# Variants of a minibinder against murein hydrolase B

The surface that this binder covered on murein hydrolase B, from Gammaproteobacteria, was a largely hydrophobic helix face and the loops flanking it. The binder was a helical miniprotein of 93 residues. Every structure and outcome described here came from computational prediction, and none was measured.

Target sequence (possibly a single domain of the protein): MGKTRILDALATLSFNYPRRAEYFSGELETFLLMARDEQDDPLNLKGSFAGAMGYGQFMPSSYKQYAVDFSGDGHINLWDPVDAIGSVANYFKAHGLGERRSGRGNGKRSGSRLAKWLQN

Starting binder sequence: MDPKVQKSLDKFFRLFQQAPKTKDAKIMKKWFLKMASNINKTIKLLKYLIKNGKSAKERRDSKKYLKAMLKFKEKEKNLQKFHGFNFSDKEIP

Predicted complex (target, then binder):
Amino acid sequence: MGKTRILDALATLSFNYPRRAEYFSGELETFLLMARDEQDDPLNLKGSFAGAMGYGQFMPSSYKQYAVDFSGDGHINLWDPVDAIGSVANYFKAHGLGERRSGRGNGKRSGSRLAKWLQN
Amino acid sequence: MDPKVQKSLDKFFRLFQQAPKTKDAKIMKKWFLKMASNINKTIKLLKYLIKNGKSAKERRDSKKYLKAMLKFKEKEKNLQKFHGFNFSDKEIP
């Protein structure tokens, strides 16, 4: 799961690699918002040298898009195997399970299927 | 965490990261078989630890992990069907 502080990894990449700085700065912002929202100390969270987090090695943007509180404890913890497994399953649902969008404009997503799956 | 479960979960997440970006049926079939095999192995290890775990905490954690893996297995079987596969347990290495 990596031993680099995620804050250090993302700050270093944002600062030292100008061709990718906008990308890593966006990831850093997302990481800080996650730490606030999950009530984590951002100085204590560790991951890869690229800022990938937890068992699933989710970048902060992937956390934002796919991570779920599968354990049901009110927090998304990617270092908890339960939440990590659920978040990977949610990633697969988005990429392969047939959530159908209507072809009629702003079709509403079928949030009930996802919610039922995550809760059961 | 039990080292064998840790290794099996590390492989599970590595396979997730290696999920094919193509719709090539041979590549997808190979990946689904690897993932299903790892899922079945992990479930077997967790069932063993639920029965034989060294501490109450280890047995409780293994039950939580097993519940999560069984839910994932169900979703993975649906994903197989969406891609045109339906492997039996006998077909999974």

In the starting model, binder helix 1 laid F12, F13 and F16 across a target patch that included Y55, F58, I85, V88 and F92. Binder helix 3 ran alongside, from target F70 and P81 to G98, and helix 2 contributed W31. Each variant was made from, and compared with, the best design up to that point, called the baseline.

1. F12S replaced a helix 1 phenylalanine that rested against target I85. The change seemed to hurt predicted binding and was not kept. The serine variant could not be placed reliably on the target. A small polar side chain probably could not cover the hydrophobic isoleucine as the ring had.

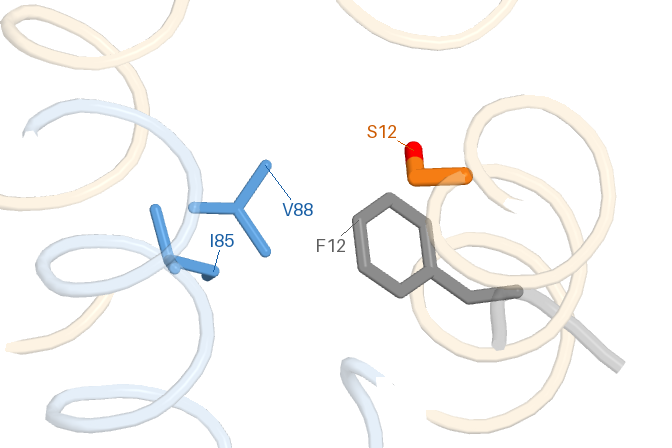
Binder mutation F12S beside target I85 and V88, with the old side chain in gray, the new one in orange and target residues in blue. In every panel, a dashed line is a polar contact in that particular model; the text counts only contacts that most of the models share.

2. K75Q changed a helix 3 lysine that lay against target W117. Once it was introduced, the design became a far tighter binder in the prediction, and this variant became the baseline. The glutamine sat against target A89 and K93, while binder K67 gained contact with target F70. Removing a positive charge may have let this part of helix 3 settle beside target K93 without repulsion.

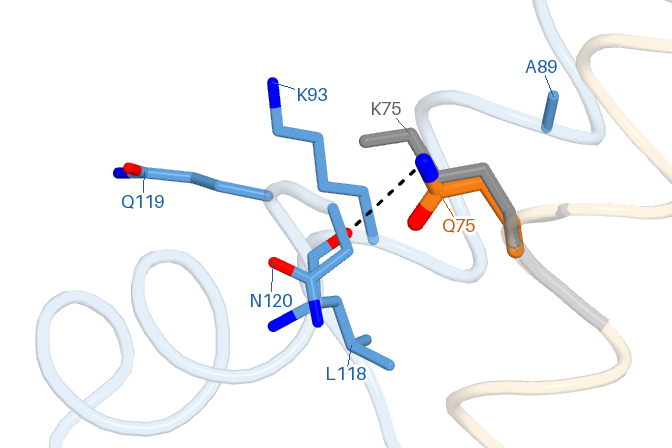
Binder mutation K75Q with target A89, K93, L118, Q119 and N120, the old binder overlaid on the new pose.

3. H83V altered a helix 3 histidine that touched target L97 and hydrogen-bonded to its backbone. The takeaway was that predicted binding deteriorated sharply, so the histidine stayed. Valine made no consistent target contact, the binder shifted, and binder F13 lost target V88. A short, beta-branched side chain probably lacked the reach of a ring, and it is also a poor fit for a helix.

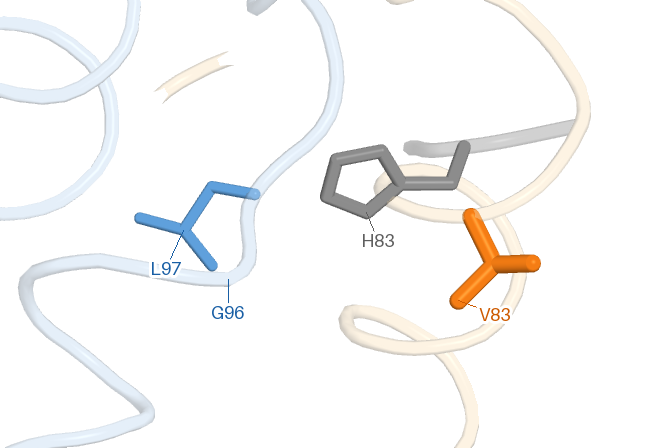
Binder mutation H83V with target G96 and L97.

4. Q17R exchanged a helix 1 glutamine that leaned on target Q57. The mutation appeared to weaken modelled binding and was dropped. Arginine kept that contact and added a hydrogen bond to the backbone of target Y55, so the contacts did not explain the result. The cost of confining a long, charged side chain may have outweighed the new bond.

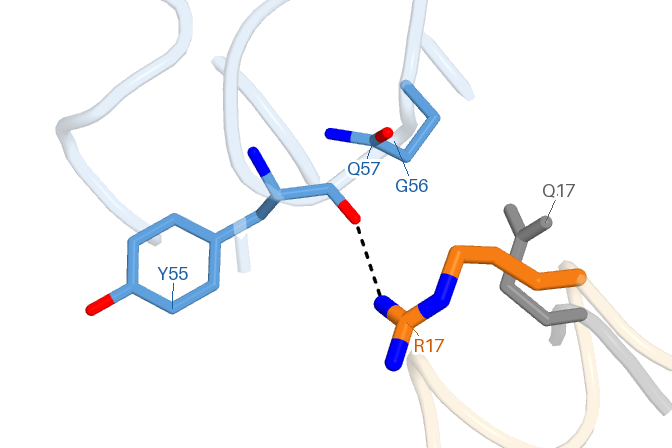
Binder mutation Q17R with target Y55, G56 and Q57.

5. K71Y replaced a helix 3 lysine that lay along target F70. With it in place, the design was predicted to bind more tightly, and the mutation joined K75Q in the baseline. Tyrosine kept target F70, reached A89 and hydrogen-bonded to N90. The binder shifted, with its F13 losing target V88 and its H83 losing target L97. The gain plausibly came from a ring that suited the nonpolar neighbors and carried a hydroxyl for the polar one.

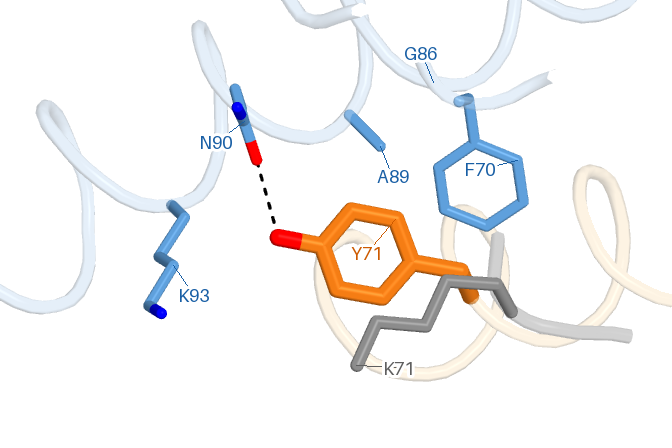
Binder mutation K71Y with target F70, G86, A89, N90 and K93.

6. K21Q changed a lysine in the loop after binder helix 1, where it touched target Q119. Computed binding held steady, and the baseline was unchanged. Glutamine met target K116 instead, apparently trading one peripheral contact for another of similar worth.

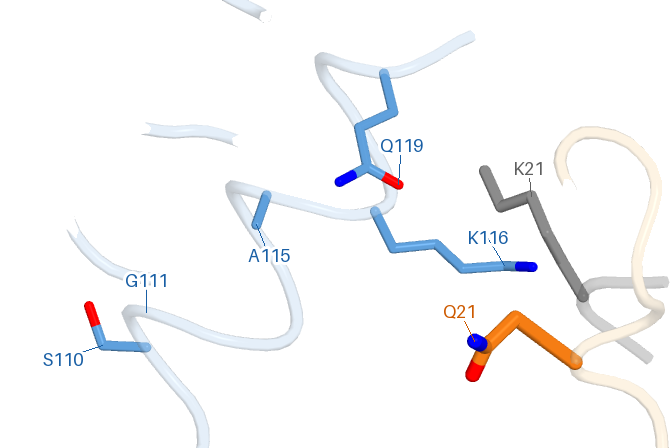
Binder mutation K21Q with target S110, G111, A115, K116 and Q119.

7. F13V shortened a helix 1 residue that nestled among target Y55, A84 and I85. The change seemed to hurt predicted binding badly and was discarded. No dependable arrangement of the complex emerged. Valine is hydrophobic, but it was probably too small to bridge the target's loop and helix as phenylalanine had.

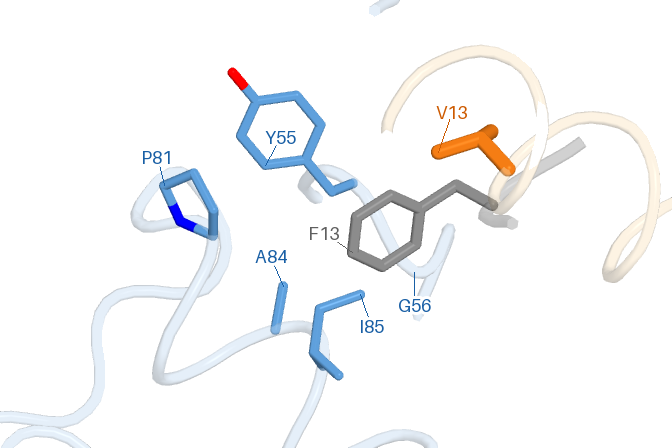
Binder mutation F13V with target Y55, G56, P81, A84 and I85.

8. K23Q altered a binder loop lysine that had no stable contact with the target. Once it was introduced, the modelled binder was neither tighter nor weaker, and the lysine was retained. In a shifted pose, glutamine hydrogen-bonded to the backbone of target G111 and touched L114. These contacts at the edge of the site may have been too exposed to add much.

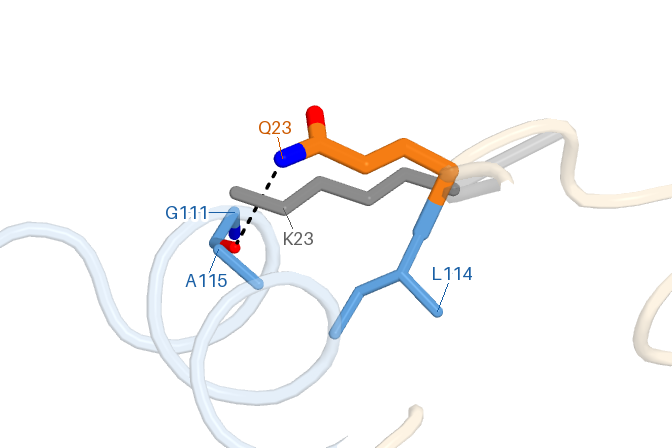
Binder mutation K23Q with target G111, L114 and A115, the old binder overlaid on the new pose.

9. K21Y put an aromatic ring in place of the loop lysine that touched target Q119. The upshot was that predicted binding stayed about level, so the baseline stood. Tyrosine lay against target R113. Lysine, glutamine and tyrosine each found a different partner with a similar result, suggesting that little depended on this side chain.

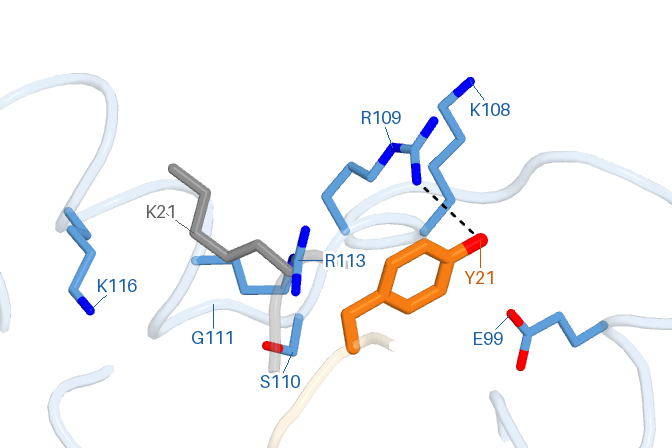
Binder mutation K21Y with nearby target residues including S110, G111, R113 and K116.

10. P20L replaced a binder loop proline that made no lasting target contact. The mutation appeared to do serious harm to computed binding and was not kept. Leucine reached target W117, and the binder moved. Its F13 gained target P81, its Y71 pressed against target N90, and its K64 hydrogen-bonded to the backbone of target S71. However, binder F12 lost target V88, and binder F16 lost target F58 and Y91. The rigid proline may have been holding helix 1 in position for that hydrophobic packing.

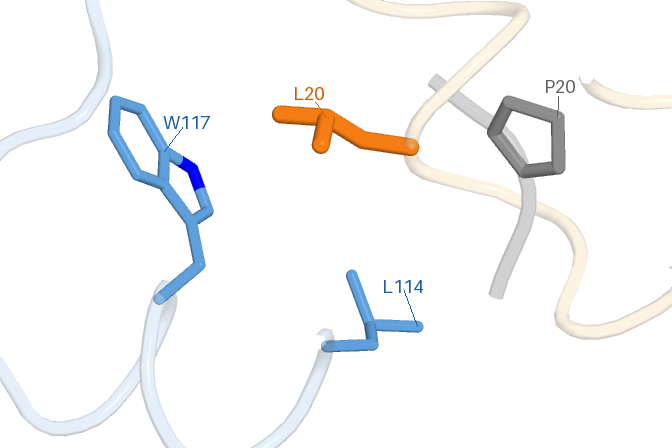
Binder mutation P20L with target L114 and W117, the old binder overlaid on the new pose.

11. P20T placed a small polar residue at the same proline, which had no regular partner on the target. With threonine there, the design became a weaker binder in the prediction, and proline stayed. Threonine found no steady partner either, yet the pose changed. Binder F13 gained target P81 and binder Y71 settled against target G86 and N90, while binder F12 and F16 lost the same contacts as with leucine. Matching losses from such different side chains pointed to the missing backbone constraint as the likely cause.

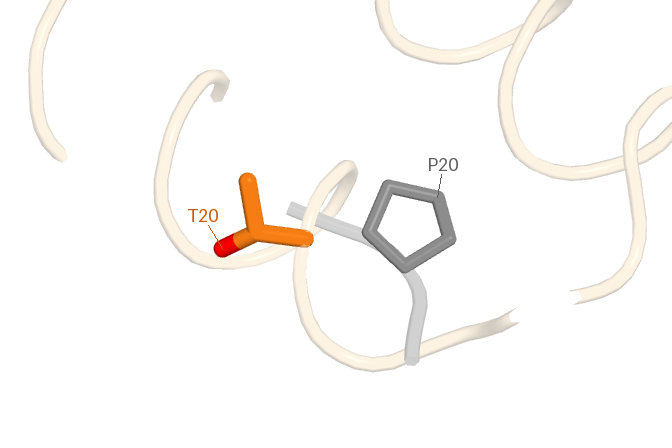
Binder mutation P20T, the old binder overlaid on the new pose, with no target residue near enough to be drawn.

12. F72A removed a helix 3 ring that sat against target V88, A89 and F92. The takeaway was that predicted binding improved, and the mutation entered the baseline alongside K71Y and K75Q. Alanine only grazed target I85, A89 and F92, but binder L9 gained target I85 and binder F13 regained target V88. The bulky ring may have crowded the middle of the interface, so that removing it let helix 1 fit more closely.

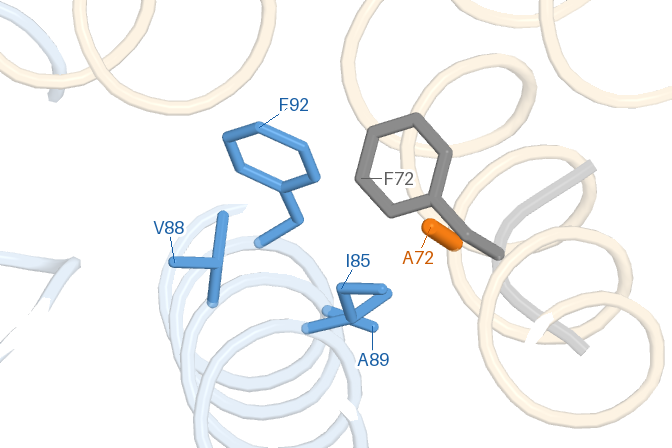
Binder mutation F72A with target I85, V88, A89 and F92.

13. F82Q exchanged a phenylalanine late in helix 3 that contacted target G96, G98 and R113. The change seemed to do almost nothing to modelled binding and was not adopted. Glutamine kept only target G96, which suggested that the ring's other contacts contributed little.

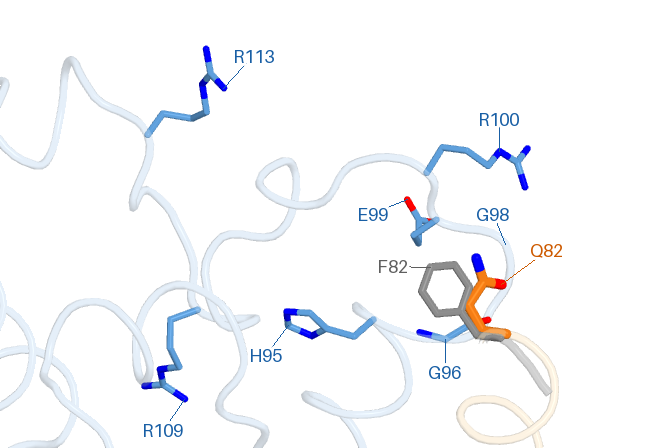
Binder mutation F82Q with nearby target residues including H95, G96, G98 and R113.

14. Q75E put a negative charge at the helix 3 glutamine, which by then touched target A89, F92 and K93. Once it was introduced, the design was expected to bind neither more tightly nor more weakly, so glutamine remained. Glutamate kept the same neighbors and drew no evident benefit from the opposite charge of target K93. The earlier gain at this position therefore probably came from losing the lysine.

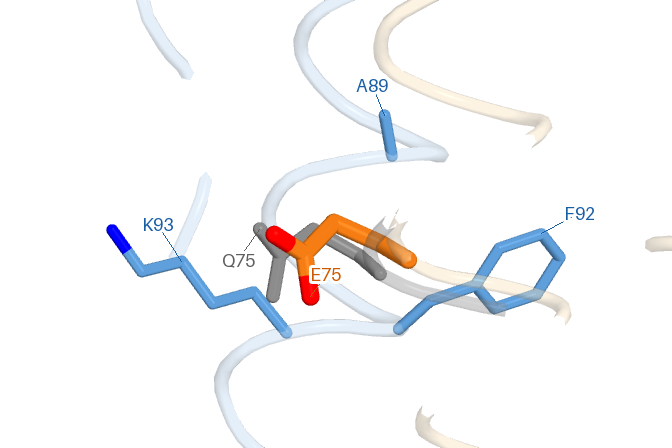
Binder mutation Q75E with target A89, F92 and K93.

15. Q75Y substituted a large aromatic residue for the same glutamine, beside target A89, F92 and K93. Predicted binding held steady, and so did the baseline. Tyrosine kept target F92 and K93 and traded A89 for L97. The position appeared tolerant of size and shape, since the positively charged lysine was the only residue tried that did worse.

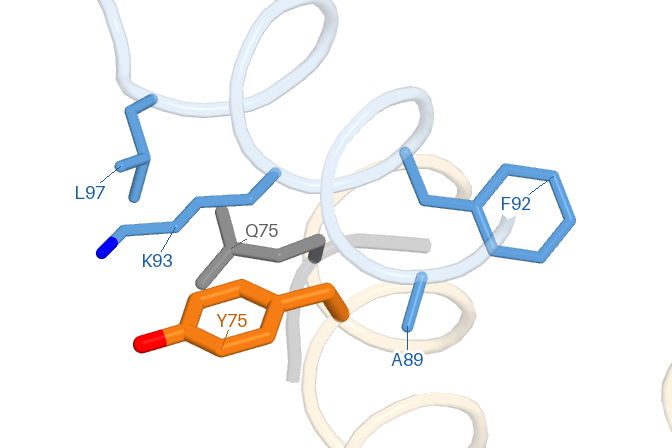
Binder mutation Q75Y with target A89, F92, K93 and L97.

16. H83Y changed the helix 3 histidine, which in this baseline rested on target L114. The mutation seemed to make little difference to computed binding and was not carried forward. Tyrosine only brushed target L114. Taken with the valine result on an earlier baseline, this suggested that side-chain shape or helix compatibility mattered more here than any particular contact.

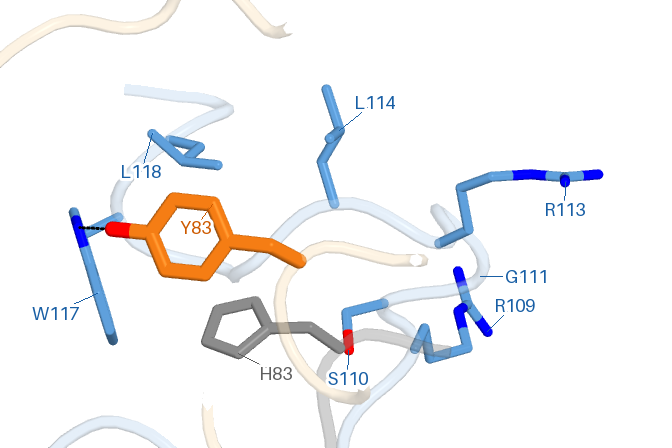
Binder mutation H83Y with nearby target residues including R113, L114, W117 and L118.

17. P20M put a long, flexible side chain in place of the loop proline, which now lightly touched target L118. With methionine introduced, the modelled binder became weaker, and proline was kept. Methionine contacted target Y91 and the pose moved. Binder M35 gained target F92, but binder W31 and Q75 both lost it, and binder L9 lost target I85. Every replacement of this proline had displaced the binder, consistent with a role in shaping the loop.

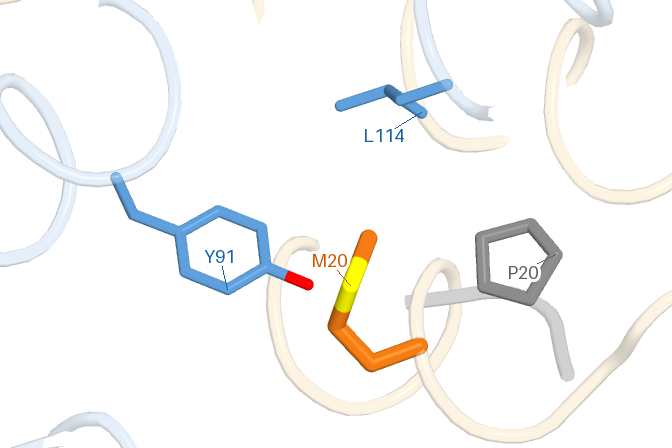
Binder mutation P20M with target Y91 and L114, the old binder overlaid on the new pose.

18. F82Y added a hydroxyl to the helix 3 ring that lay against target G96, G98 and R113. The result was essentially unchanged predicted binding, and phenylalanine stayed. Tyrosine contacted target G96 and R100. As with glutamine, the contacts along this target loop seemed to be exchangeable at little cost.

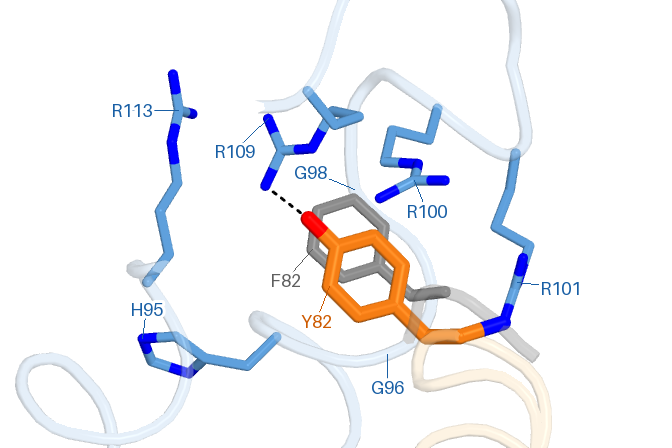
Binder mutation F82Y with nearby target residues including G96, G98, R100 and R113.

19. K81Y replaced a helix 3 lysine that had no persistent target contact. The change seemed neither to help nor to hurt predicted binding and was left out. Tyrosine made only glancing contact with target R104, probably burying too little surface to matter.

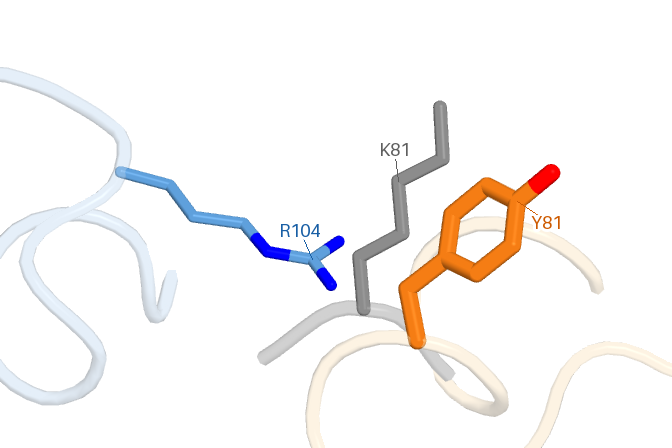
Binder mutation K81Y with target R104.

The best design overall was variant 12, which carried K71Y, F72A and K75Q. It was predicted to bind far better than the starting design, and its interface was modelled with confidence.

Final binder sequence: MDPKVQKSLDKFFRLFQQAPKTKDAKIMKKWFLKMASNINKTIKLLKYLIKNGKSAKERRDSKKYLKAMLYAKEQEKNLQKFHGFNFSDKEIP

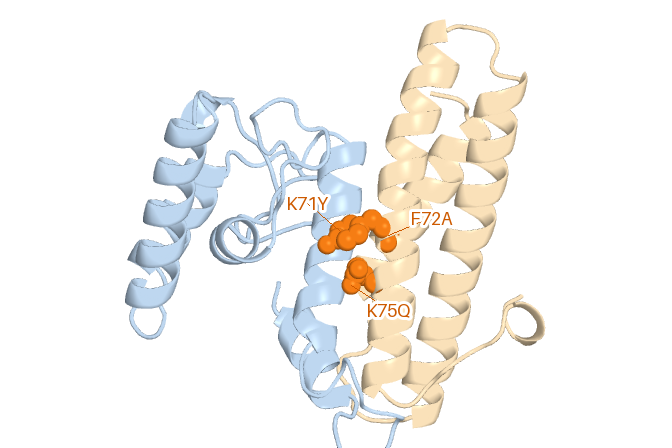
The whole final complex, with the target in pale blue, the binder in pale orange and the side chains that differ from the start (Y71, A72 and Q75) as orange spheres.

On this target, the predictions favored a binder that covered the hydrophobic helix face at I85, V88 and F92, along with the adjacent loop at Y55 and F58, using large aromatic side chains from helix 1. Shrinking binder F12 or F13 was costly, especially F13. Binder F16 was never mutated, but it lay in the same patch. Proline was preferred at binder position 20, probably to keep those rings in place, and glutamine was preferred to arginine at position 17.

On binder helix 3, the predictions favored tyrosine at 71 to meet target F70 and N90, a small residue at 72 in place of a bulky ring, and a neutral or acidic residue at 75 beside target K93. Histidine or tyrosine served at binder position 83, while positions 21, 23, 81 and 82 tolerated the mutations tried. The choices to avoid were small residues at 12 and 13, any of the tested replacements for P20, lysine at 71 or 75, and valine at 83. Extra contacts at the rim did not improve predicted binding, and they did not compensate for disturbed packing in the hydrophobic center.